The starting design was a 94-residue minibinder directed at a fibronectin type III domain-containing protein from a Verrucomicrobiota bacterium. All structures and effects below were predicted, not measured, and real binding may differ.

Target sequence: MHVKQKQKSNKRFVLIIGRRRRGTVPVSGPPAAPFILGLEAASTYLRLSWADLADNEEGFRIYRRAFDDPFEVVAEVLADQTEFYDGNVDMGVVYTYYLVAFSSGVESAPSNEVSGELTLSA

Starting design: QRFGGFNMLIMGMERRGDRLFAHVRLEAISPDGKRLALRLYDIMKKTFPDSPSVSNILFQKMRRNGRTRYAVDFDVLAKDADSVVREAIEKLLQ

In silico complex, binder last:
């Protein structure tokens, strides 16, 4: 573990300790699971936000279910992103989300889950 | 509304004091959508790094009805949305 507190809004800002980071990073294991900070409900979208707790992920994969249906992947976002706007949702449907970080085809453990639905007022 | 291989969607608006902000989605509509959206994302990050109007530029890969779609989202002062989209698309098409 080199640095845990780095912000990953842009990979160019990753602090490098010792040797060149990309060429000397220890062998990747599964990334640390993200933590969902919130689900904002609007009239036309649900906005998911989370803390990025990993430093080796290539991106995040967002899982969603309607009501008690099985979870399915609805999106992937870049490593420096910590929010997702879901505009492909229906009024009156309760959605539940979790996400994972991923790297080299390996997923982290799942985040916590959050649920919400669109609001009527703009 | 189509702009250079993208549909423009105003996903929402939020008033903050005297300013009105839009959350805009530029969704790629071409078979080459991944490459185009990534290029557009890079162009927007480089063109508007310190803009007082444009912020929160995001790249999204979405699944919808078994289809993959790619988009660039951003927040912008509503009055500037059209000009920002035009500038970004012009640079993409150079």
């Amino acid at each position: 573990m080199h640095v845990k507190q780095k912000q990953k809004s842009n990979k160019r800002f990753v602090l490098i300790i010792g040797r060149r980071r990309r060429g000397t990073v220890p062998v990747s294991g599964p990334p640390a699971a993200p933590f969902i900070l919130g689900l904002e409900a609007a009239s036309t979208y649900l906005r998911l936000s989370w803390a990025d707790l990993a430093d080796n992920e290539e991106g995040f994969r967002i899982y969603r279910r309607a009501f008690d249906d099985p979870f399915e992947v609805v999106a992937e976002v870049l490593a420096d992103q910590t929010e997702f706007y879901d505009g492909n949702v229906d009024m009156g449907v309760v959605y539940t989300y979790y996400l994972v970080a991923f790297s080299s085809g390996v997923e982290s453990a799942p985040s916590n889950e959050v649920s919400g639905e669109l609001t009527l007022s703009a | 509304q189509r702009f250079g291989g993208f549909n423009m969607l105003i996903m929402g608006m939020e008033r903050r004091g005297d300013r009105l902000f839009a959350h805009v989605r530029l969704e790629a509509i071409s078979p080459d959508g991944k490459r185009l959206a990534l290029r557009l994302y890079d162009i927007m990050k480089k063109t508007f790094p310190d803009s007082p109007s444009v912020s929160n530029i995001l790249f999204q890969k979405m699944r919808r009805n078994g289809r993959t779609r790619y988009a660039v989202d951003f927040d912008v002062l509503a009055k500037d949305a059209d000009s920002v989209v035009r500038e970004a698309i012009e640079k993409l098409l150079q």

The binder's third strand lay along the target, with Lys61 and Arg63 pairing backbone to backbone with target Glu76 and Val74. Binder His23, Arg25 and Leu58 gathered around target Tyr85, while binder Tyr41 and Phe59 rested against target Leu78. This design was the first baseline.

## Mutant 1

Changing binder tyrosine 41 to phenylalanine, glutamine 60 to arginine and lysine 61 to alanine was expected to hurt greatly. No reliable binding arrangement emerged. Alanine could not reproduce Lys61's salt bridge with target Glu76, one possible cause among three changes.

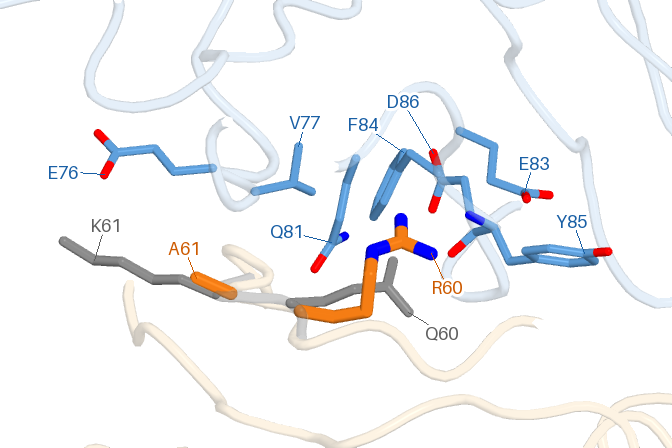
Lysine 61 to alanine and glutamine 60 to arginine, overlaid on the baseline pose near target Glu76 and Phe84, with old side chains gray, new ones orange and target residues blue. Here and below, any dashes link polar atoms that lie close in one sampled model; the description keeps to bonds found in a majority of the models.

## Mutant 2

With methionine 11 to phenylalanine, glutamine 60 to arginine and lysine 61 to glutamate, the binder ranked far worse. Its placement was again uncertain. Glutamate would face the like-charged target Glu76, although both mutants so far also shared Arg60.

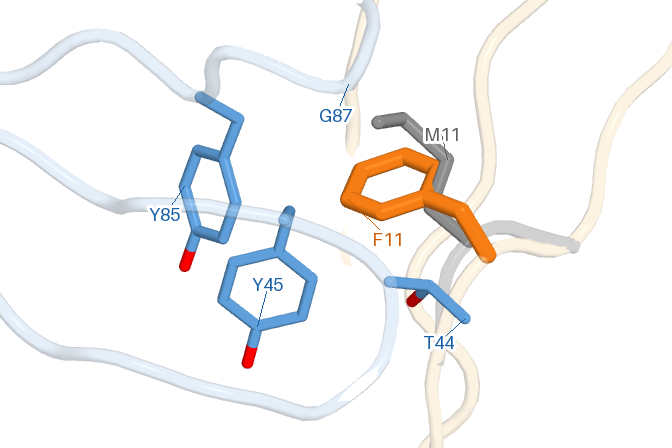
Methionine 11 to phenylalanine, overlaid on the baseline pose near target Thr44 and Tyr45.

## Mutant 3

Methionine 8 to arginine, arginine 63 to tyrosine and arginine 64 to asparagine made the modelled interaction much stronger. Binder Tyr63 kept the strand pairing, spread across target Val73, Val74 and Ala75, and hydrogen-bonded to Glu76. Covering this nonpolar patch plausibly helped, though the substitution was not tested alone.

Binder Asn64 still touched target Asn88, and Arg8 made no lasting contact. Binder Gln60 gained a hydrogen bond to the target Tyr85 backbone, while Lys61 lost its salt bridge. All three substitutions entered the baseline.

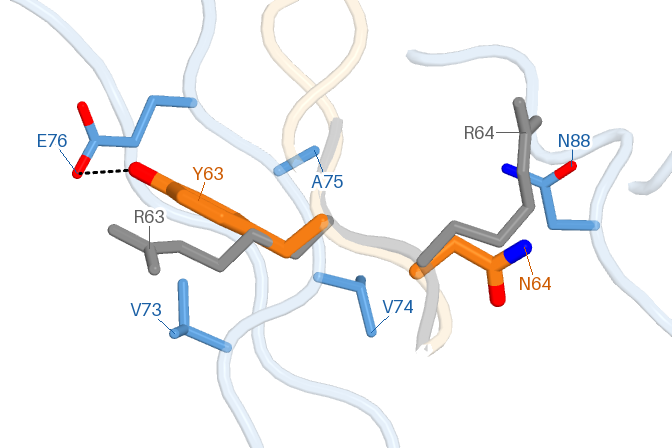
Arginine 63 to tyrosine and arginine 64 to asparagine, with target Val73 to Glu76 and Asn88.

## Mutant 4

Arginine 25 to leucine, asparagine 64 to serine and aspartate 73 to tyrosine left the ranking about level, so the baseline stayed. Binder Leu25 lost the hydrogen bond to the target Tyr85 backbone, and Ser64 only grazed target Asn88. Perhaps in compensation, binder Tyr73 lay against target Tyr85 and hydrogen-bonded to Arg47.

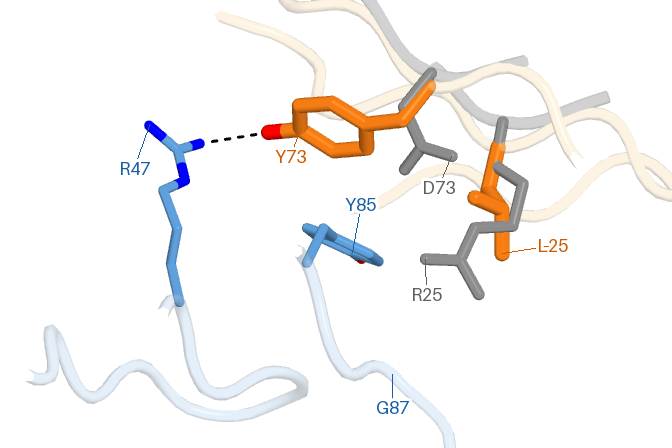
Aspartate 73 to tyrosine and arginine 25 to leucine, with target Arg47 and Tyr85.

## Mutant 5

The mutant combining arginine 25 to glutamine and leucine 58 to methionine was expected to be a much weaker binder. Binder Gln25 lost the bond to target Tyr85, while Met58 retained leucine's partners, target Gln81, Glu83 and Tyr85. Mutant 4 had tolerated losing that bond, so it may not explain the whole decline.

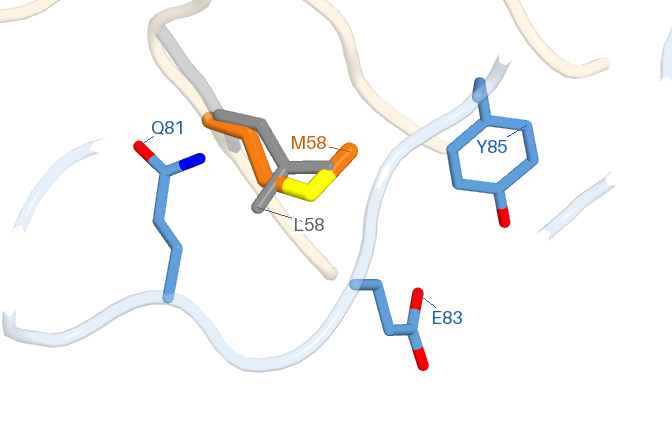
Leucine 58 to methionine, with target Gln81, Glu83 and Tyr85.

## Mutant 6

Arginine 25 to methionine with lysine 61 to phenylalanine underperformed badly in silico. Binder Met25 scarcely reached target Tyr85. Binder Phe61 preserved the strand pairing but set an uncharged ring against target Glu76, probably a poor partner for a carboxylate.

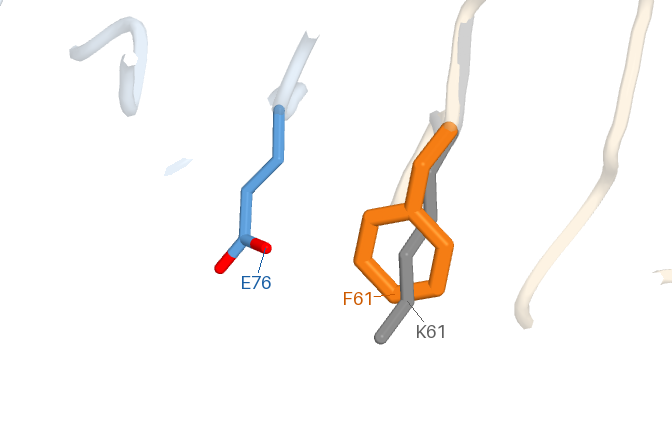
Lysine 61 to phenylalanine, with target Glu76.

## Mutant 7

After glutamine 60 to glycine and tyrosine 63 to glutamine, the modelled interaction became far weaker. No dependable pose remained. Glycine removed the binder side chain resting on target Phe84 and may have loosened the pairing strand, while glutamine offered less nonpolar surface to the target's valines.

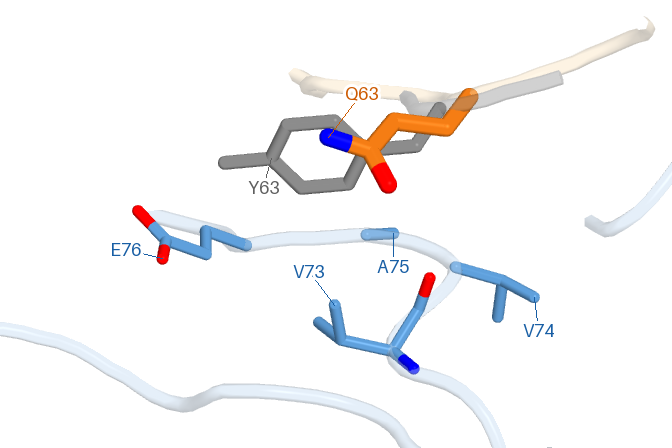
Tyrosine 63 to glutamine, overlaid on the baseline pose near target Val73 to Glu76.

## Mutant 8

Tyrosine 41 to arginine, lysine 61 to arginine and tyrosine 63 to methionine performed much like the baseline in silico and were not retained. Binder Arg41 replaced a hydrogen bond to target Asp80 with a salt bridge, and Arg61 formed another with target Glu76. These may have offset binder Met63 losing target Val73 and the hydrogen bond to Glu76.

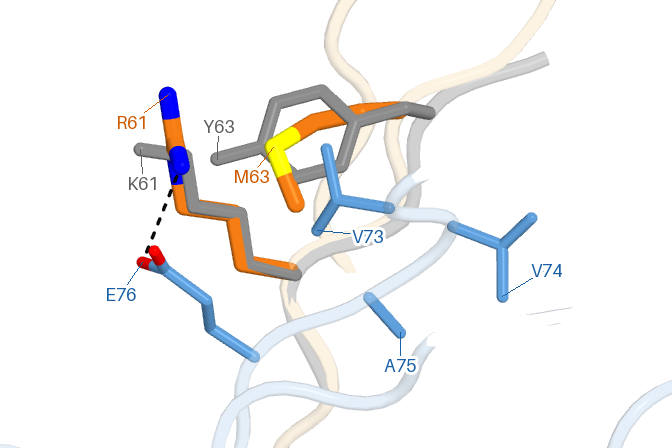
Tyrosine 63 to methionine and lysine 61 to arginine, with target Val73 to Glu76.

## Mutant 9

The binder ranked worse with phenylalanine 59 to leucine and tyrosine 63 to phenylalanine. Binder Leu59 kept its contacts with target Leu78 and Gln81. Binder Phe63 still covered the valines but lacked the hydroxyl that had bonded to target Glu76. Mutant 8 had tolerated losing that bond, so the smaller side chain at 59 may have contributed.

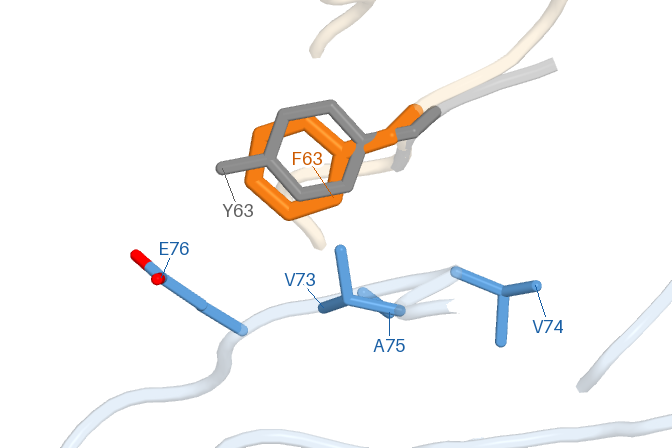
Tyrosine 63 to phenylalanine, with target Val73 to Glu76.

## Mutant 10

Phenylalanine 59 to tyrosine and tyrosine 63 to valine were expected to make little difference, and the baseline stood. Binder Tyr59 preserved both the ring and its contacts, whereas Val63 kept the strand pairing but touched only target Val74. A ring at 63 therefore appeared dispensable in this combination.

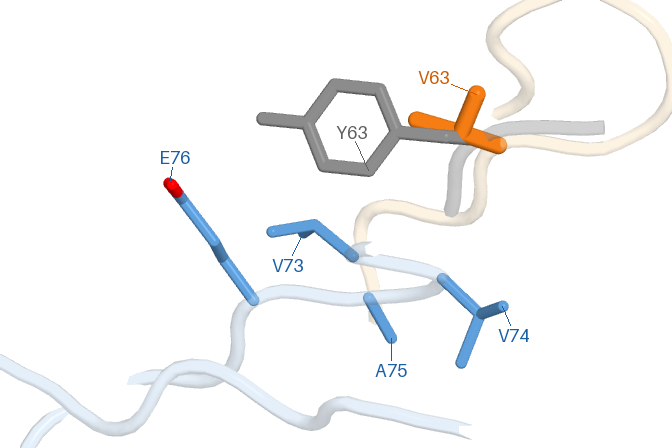
Tyrosine 63 to valine, with target Val73 to Glu76.

## Mutant 11

Histidine 23 to proline, tyrosine 41 to histidine and serine 83 to alanine gave a binder expected to be weaker. Binder His41 lost the hydrogen bond to target Asp80 and hardly met Leu78. Binder Pro23 touched target Tyr45 instead of Tyr85 and, lacking a backbone NH, may have disturbed its own strand. Binder position 83 remained off the interface.

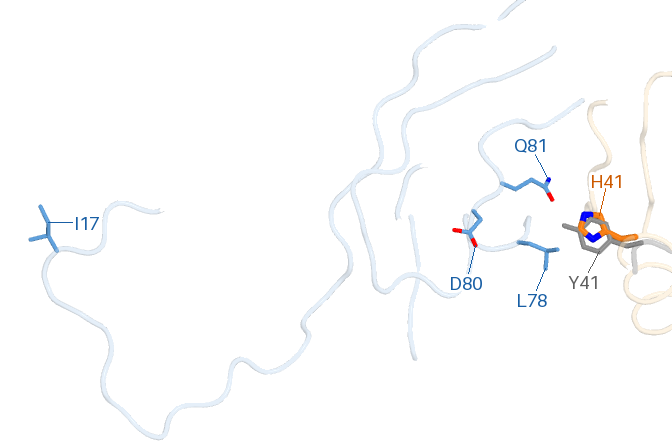
Tyrosine 41 to histidine, with target Leu78, Asp80 and Gln81.

## Mutant 12

The modelled interaction was essentially unchanged by arginine 25 to serine, lysine 34 to glutamate and aspartate 75 to leucine, which were not kept. None of the new residues held a stable target contact. The binder thus again tolerated losing Arg25's bond to target Tyr85, for reasons the contacts did not reveal.

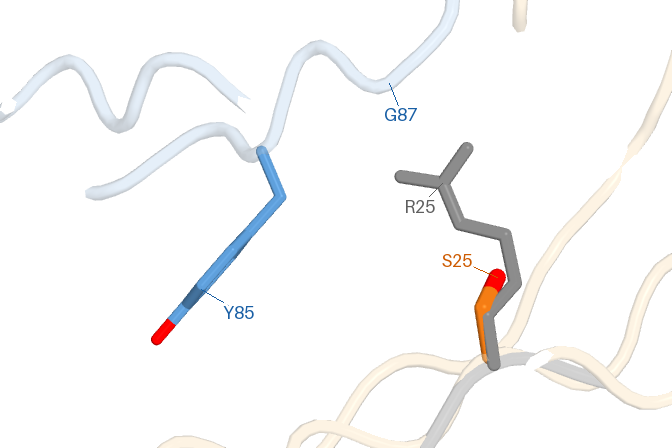
Arginine 25 to serine, with target Tyr85 and Gly87.

## Mutant 13

Glutamate 14 to aspartate together with leucine 58 to methionine underperformed in silico. The shorter binder Asp14 lost a hydrogen bond to target Tyr45, Met58 no longer touched target Glu83, and Gln60 lost its bond to target Tyr85. Both mutants carrying Met58 had declined, suggesting that branched leucine fitted better.

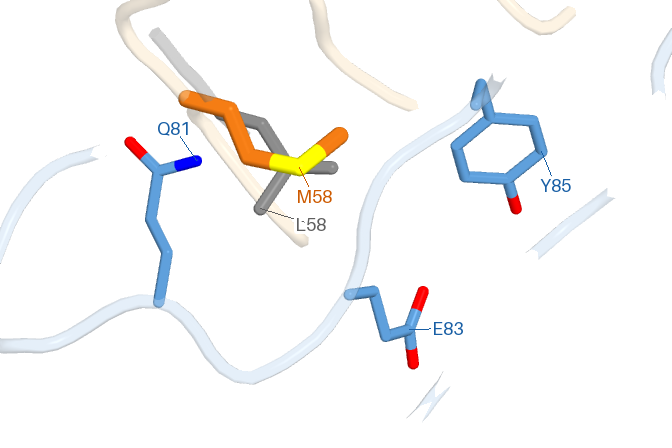
Leucine 58 to methionine, with target Gln81, Glu83 and Tyr85.

## Mutant 14

Arginine 25 to lysine, asparagine 56 to aspartate and aspartate 75 to alanine were expected to hurt severely. Binder Asn56 had hydrogen-bonded to target Glu83 and Tyr85. Aspartate lost both bonds and put a negative charge beside Glu83, probably causing repulsion. Binder Lys25 only brushed target Tyr85, and Ala75 lost its marginal contact there.

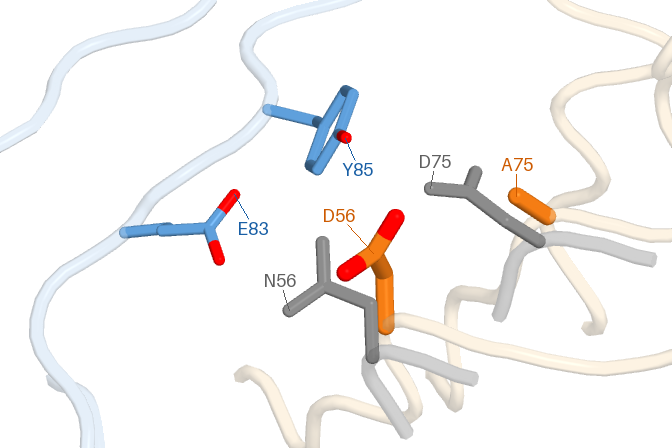
Asparagine 56 to aspartate and aspartate 75 to alanine, with target Glu83 and Tyr85.

## Mutant 15

With leucine 9 to arginine, asparagine 56 to arginine and alanine 78 to glutamate, the mutant outperformed the baseline in silico and replaced it. Binder Arg56 formed a salt bridge with target Glu83 and kept a hydrogen bond to Tyr85, apparently outweighing its proximity to the positive target Arg47. Binder Lys61 also regained its salt bridge. Binder Arg9 and Glu78 made no persistent contacts, leaving Arg56 the likeliest contributor.

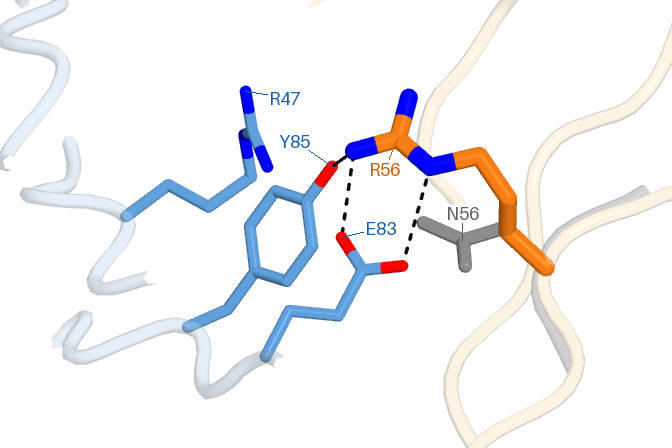
Asparagine 56 to arginine, with target Arg47, Glu83 and Tyr85.

## Mutant 16

Histidine 23 to valine and threonine 68 to isoleucine strengthened the modelled interaction, and both joined the baseline. Binder Val23 touched target Tyr45 as well as Tyr85, suggesting that a compact, strand-favoring hydrophobic residue suited these rings. Binder Ile68 stayed clear of the target. Elsewhere, binder Arg9 gained a hydrogen bond to the target Gly87 backbone, and Met11 reached target Tyr85.

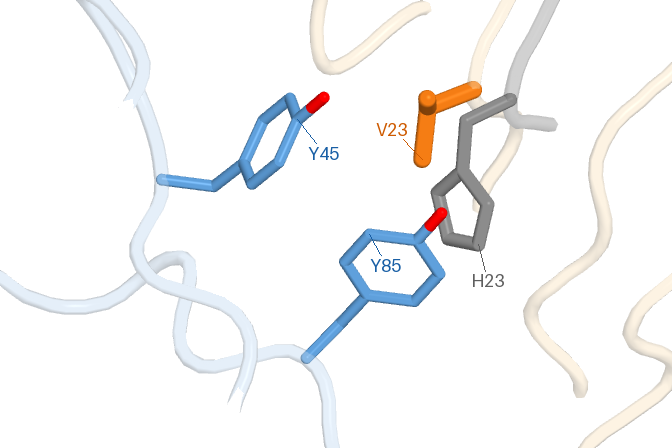
Histidine 23 to valine, with target Tyr45 and Tyr85.

## Mutant 17

Arginine 56 to leucine plus glutamine 60 to arginine ranked far worse. Binder Leu56 still touched target Glu83 but lost the salt bridge and the contacts with Arg47 and Tyr85. Binder Arg60 bonded to the backbone of target Glu83 instead of Tyr85. Every mutant containing Arg60 had declined sharply, though always alongside other substitutions.

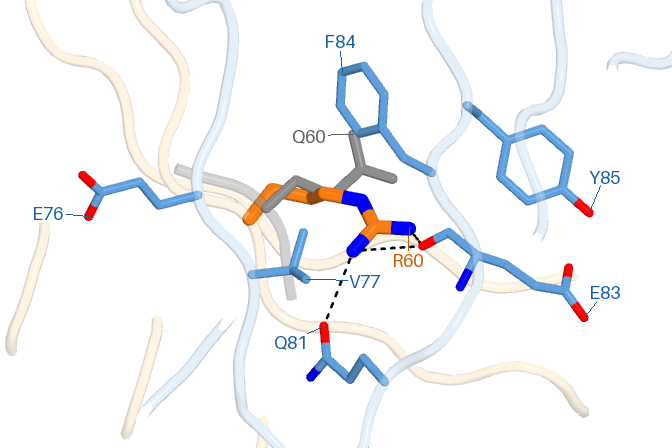
Glutamine 60 to arginine, with target Val77, Glu83, Phe84 and Tyr85.

## What the predictions favored

Mutant 16 was the best design, carrying the substitutions of mutants 3, 15 and 16. It ranked far better than the start, with a confidently predicted interface.

Final design: QRFGGFNRRIMGMERRGDRLFAVVRLEAISPDGKRLALRLYDIMKKTFPDSPSVSRILFQKMYNNGRIRYAVDFDVLEKDADSVVREAIEKLLQ

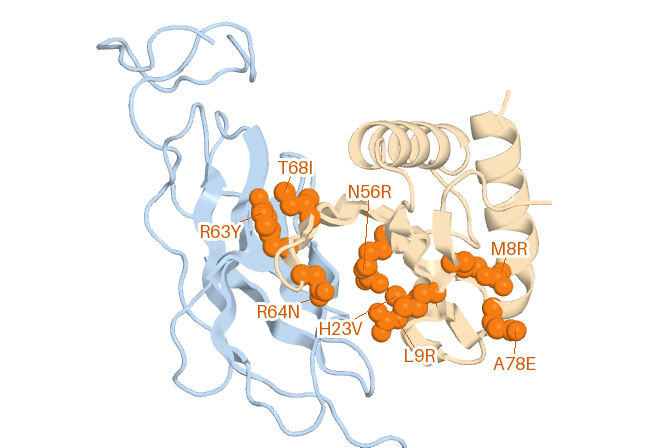
The final complex, with the target pale blue, the binder pale orange and side chains that differ from the start as orange spheres.

The predictions favored a binder strand paired with target Val74 and Glu76, flanked by positive charges facing the target's acids: lysine or arginine at binder 61 for Glu76, and arginine at 56 for Glu83. Tyrosine at 63 covered the target's valine patch, although methionine and valine were tolerated in combination.

Around target Tyr45, Phe84 and Tyr85, the favored binder residues were Val23, Leu58 and Gln60. Target Leu78 suited an aromatic residue at binder 59, with tyrosine or arginine at 41 also reaching target Asp80. Binder Arg25 was replaceable in some combinations, but no replacement improved the ranking.

Because substitutions always came in groups, these assignments remained inferences. The predictions argued against acidic or nonpolar residues at binder 56 and 61, arginine or glycine at 60, methionine at 58 and proline at 23.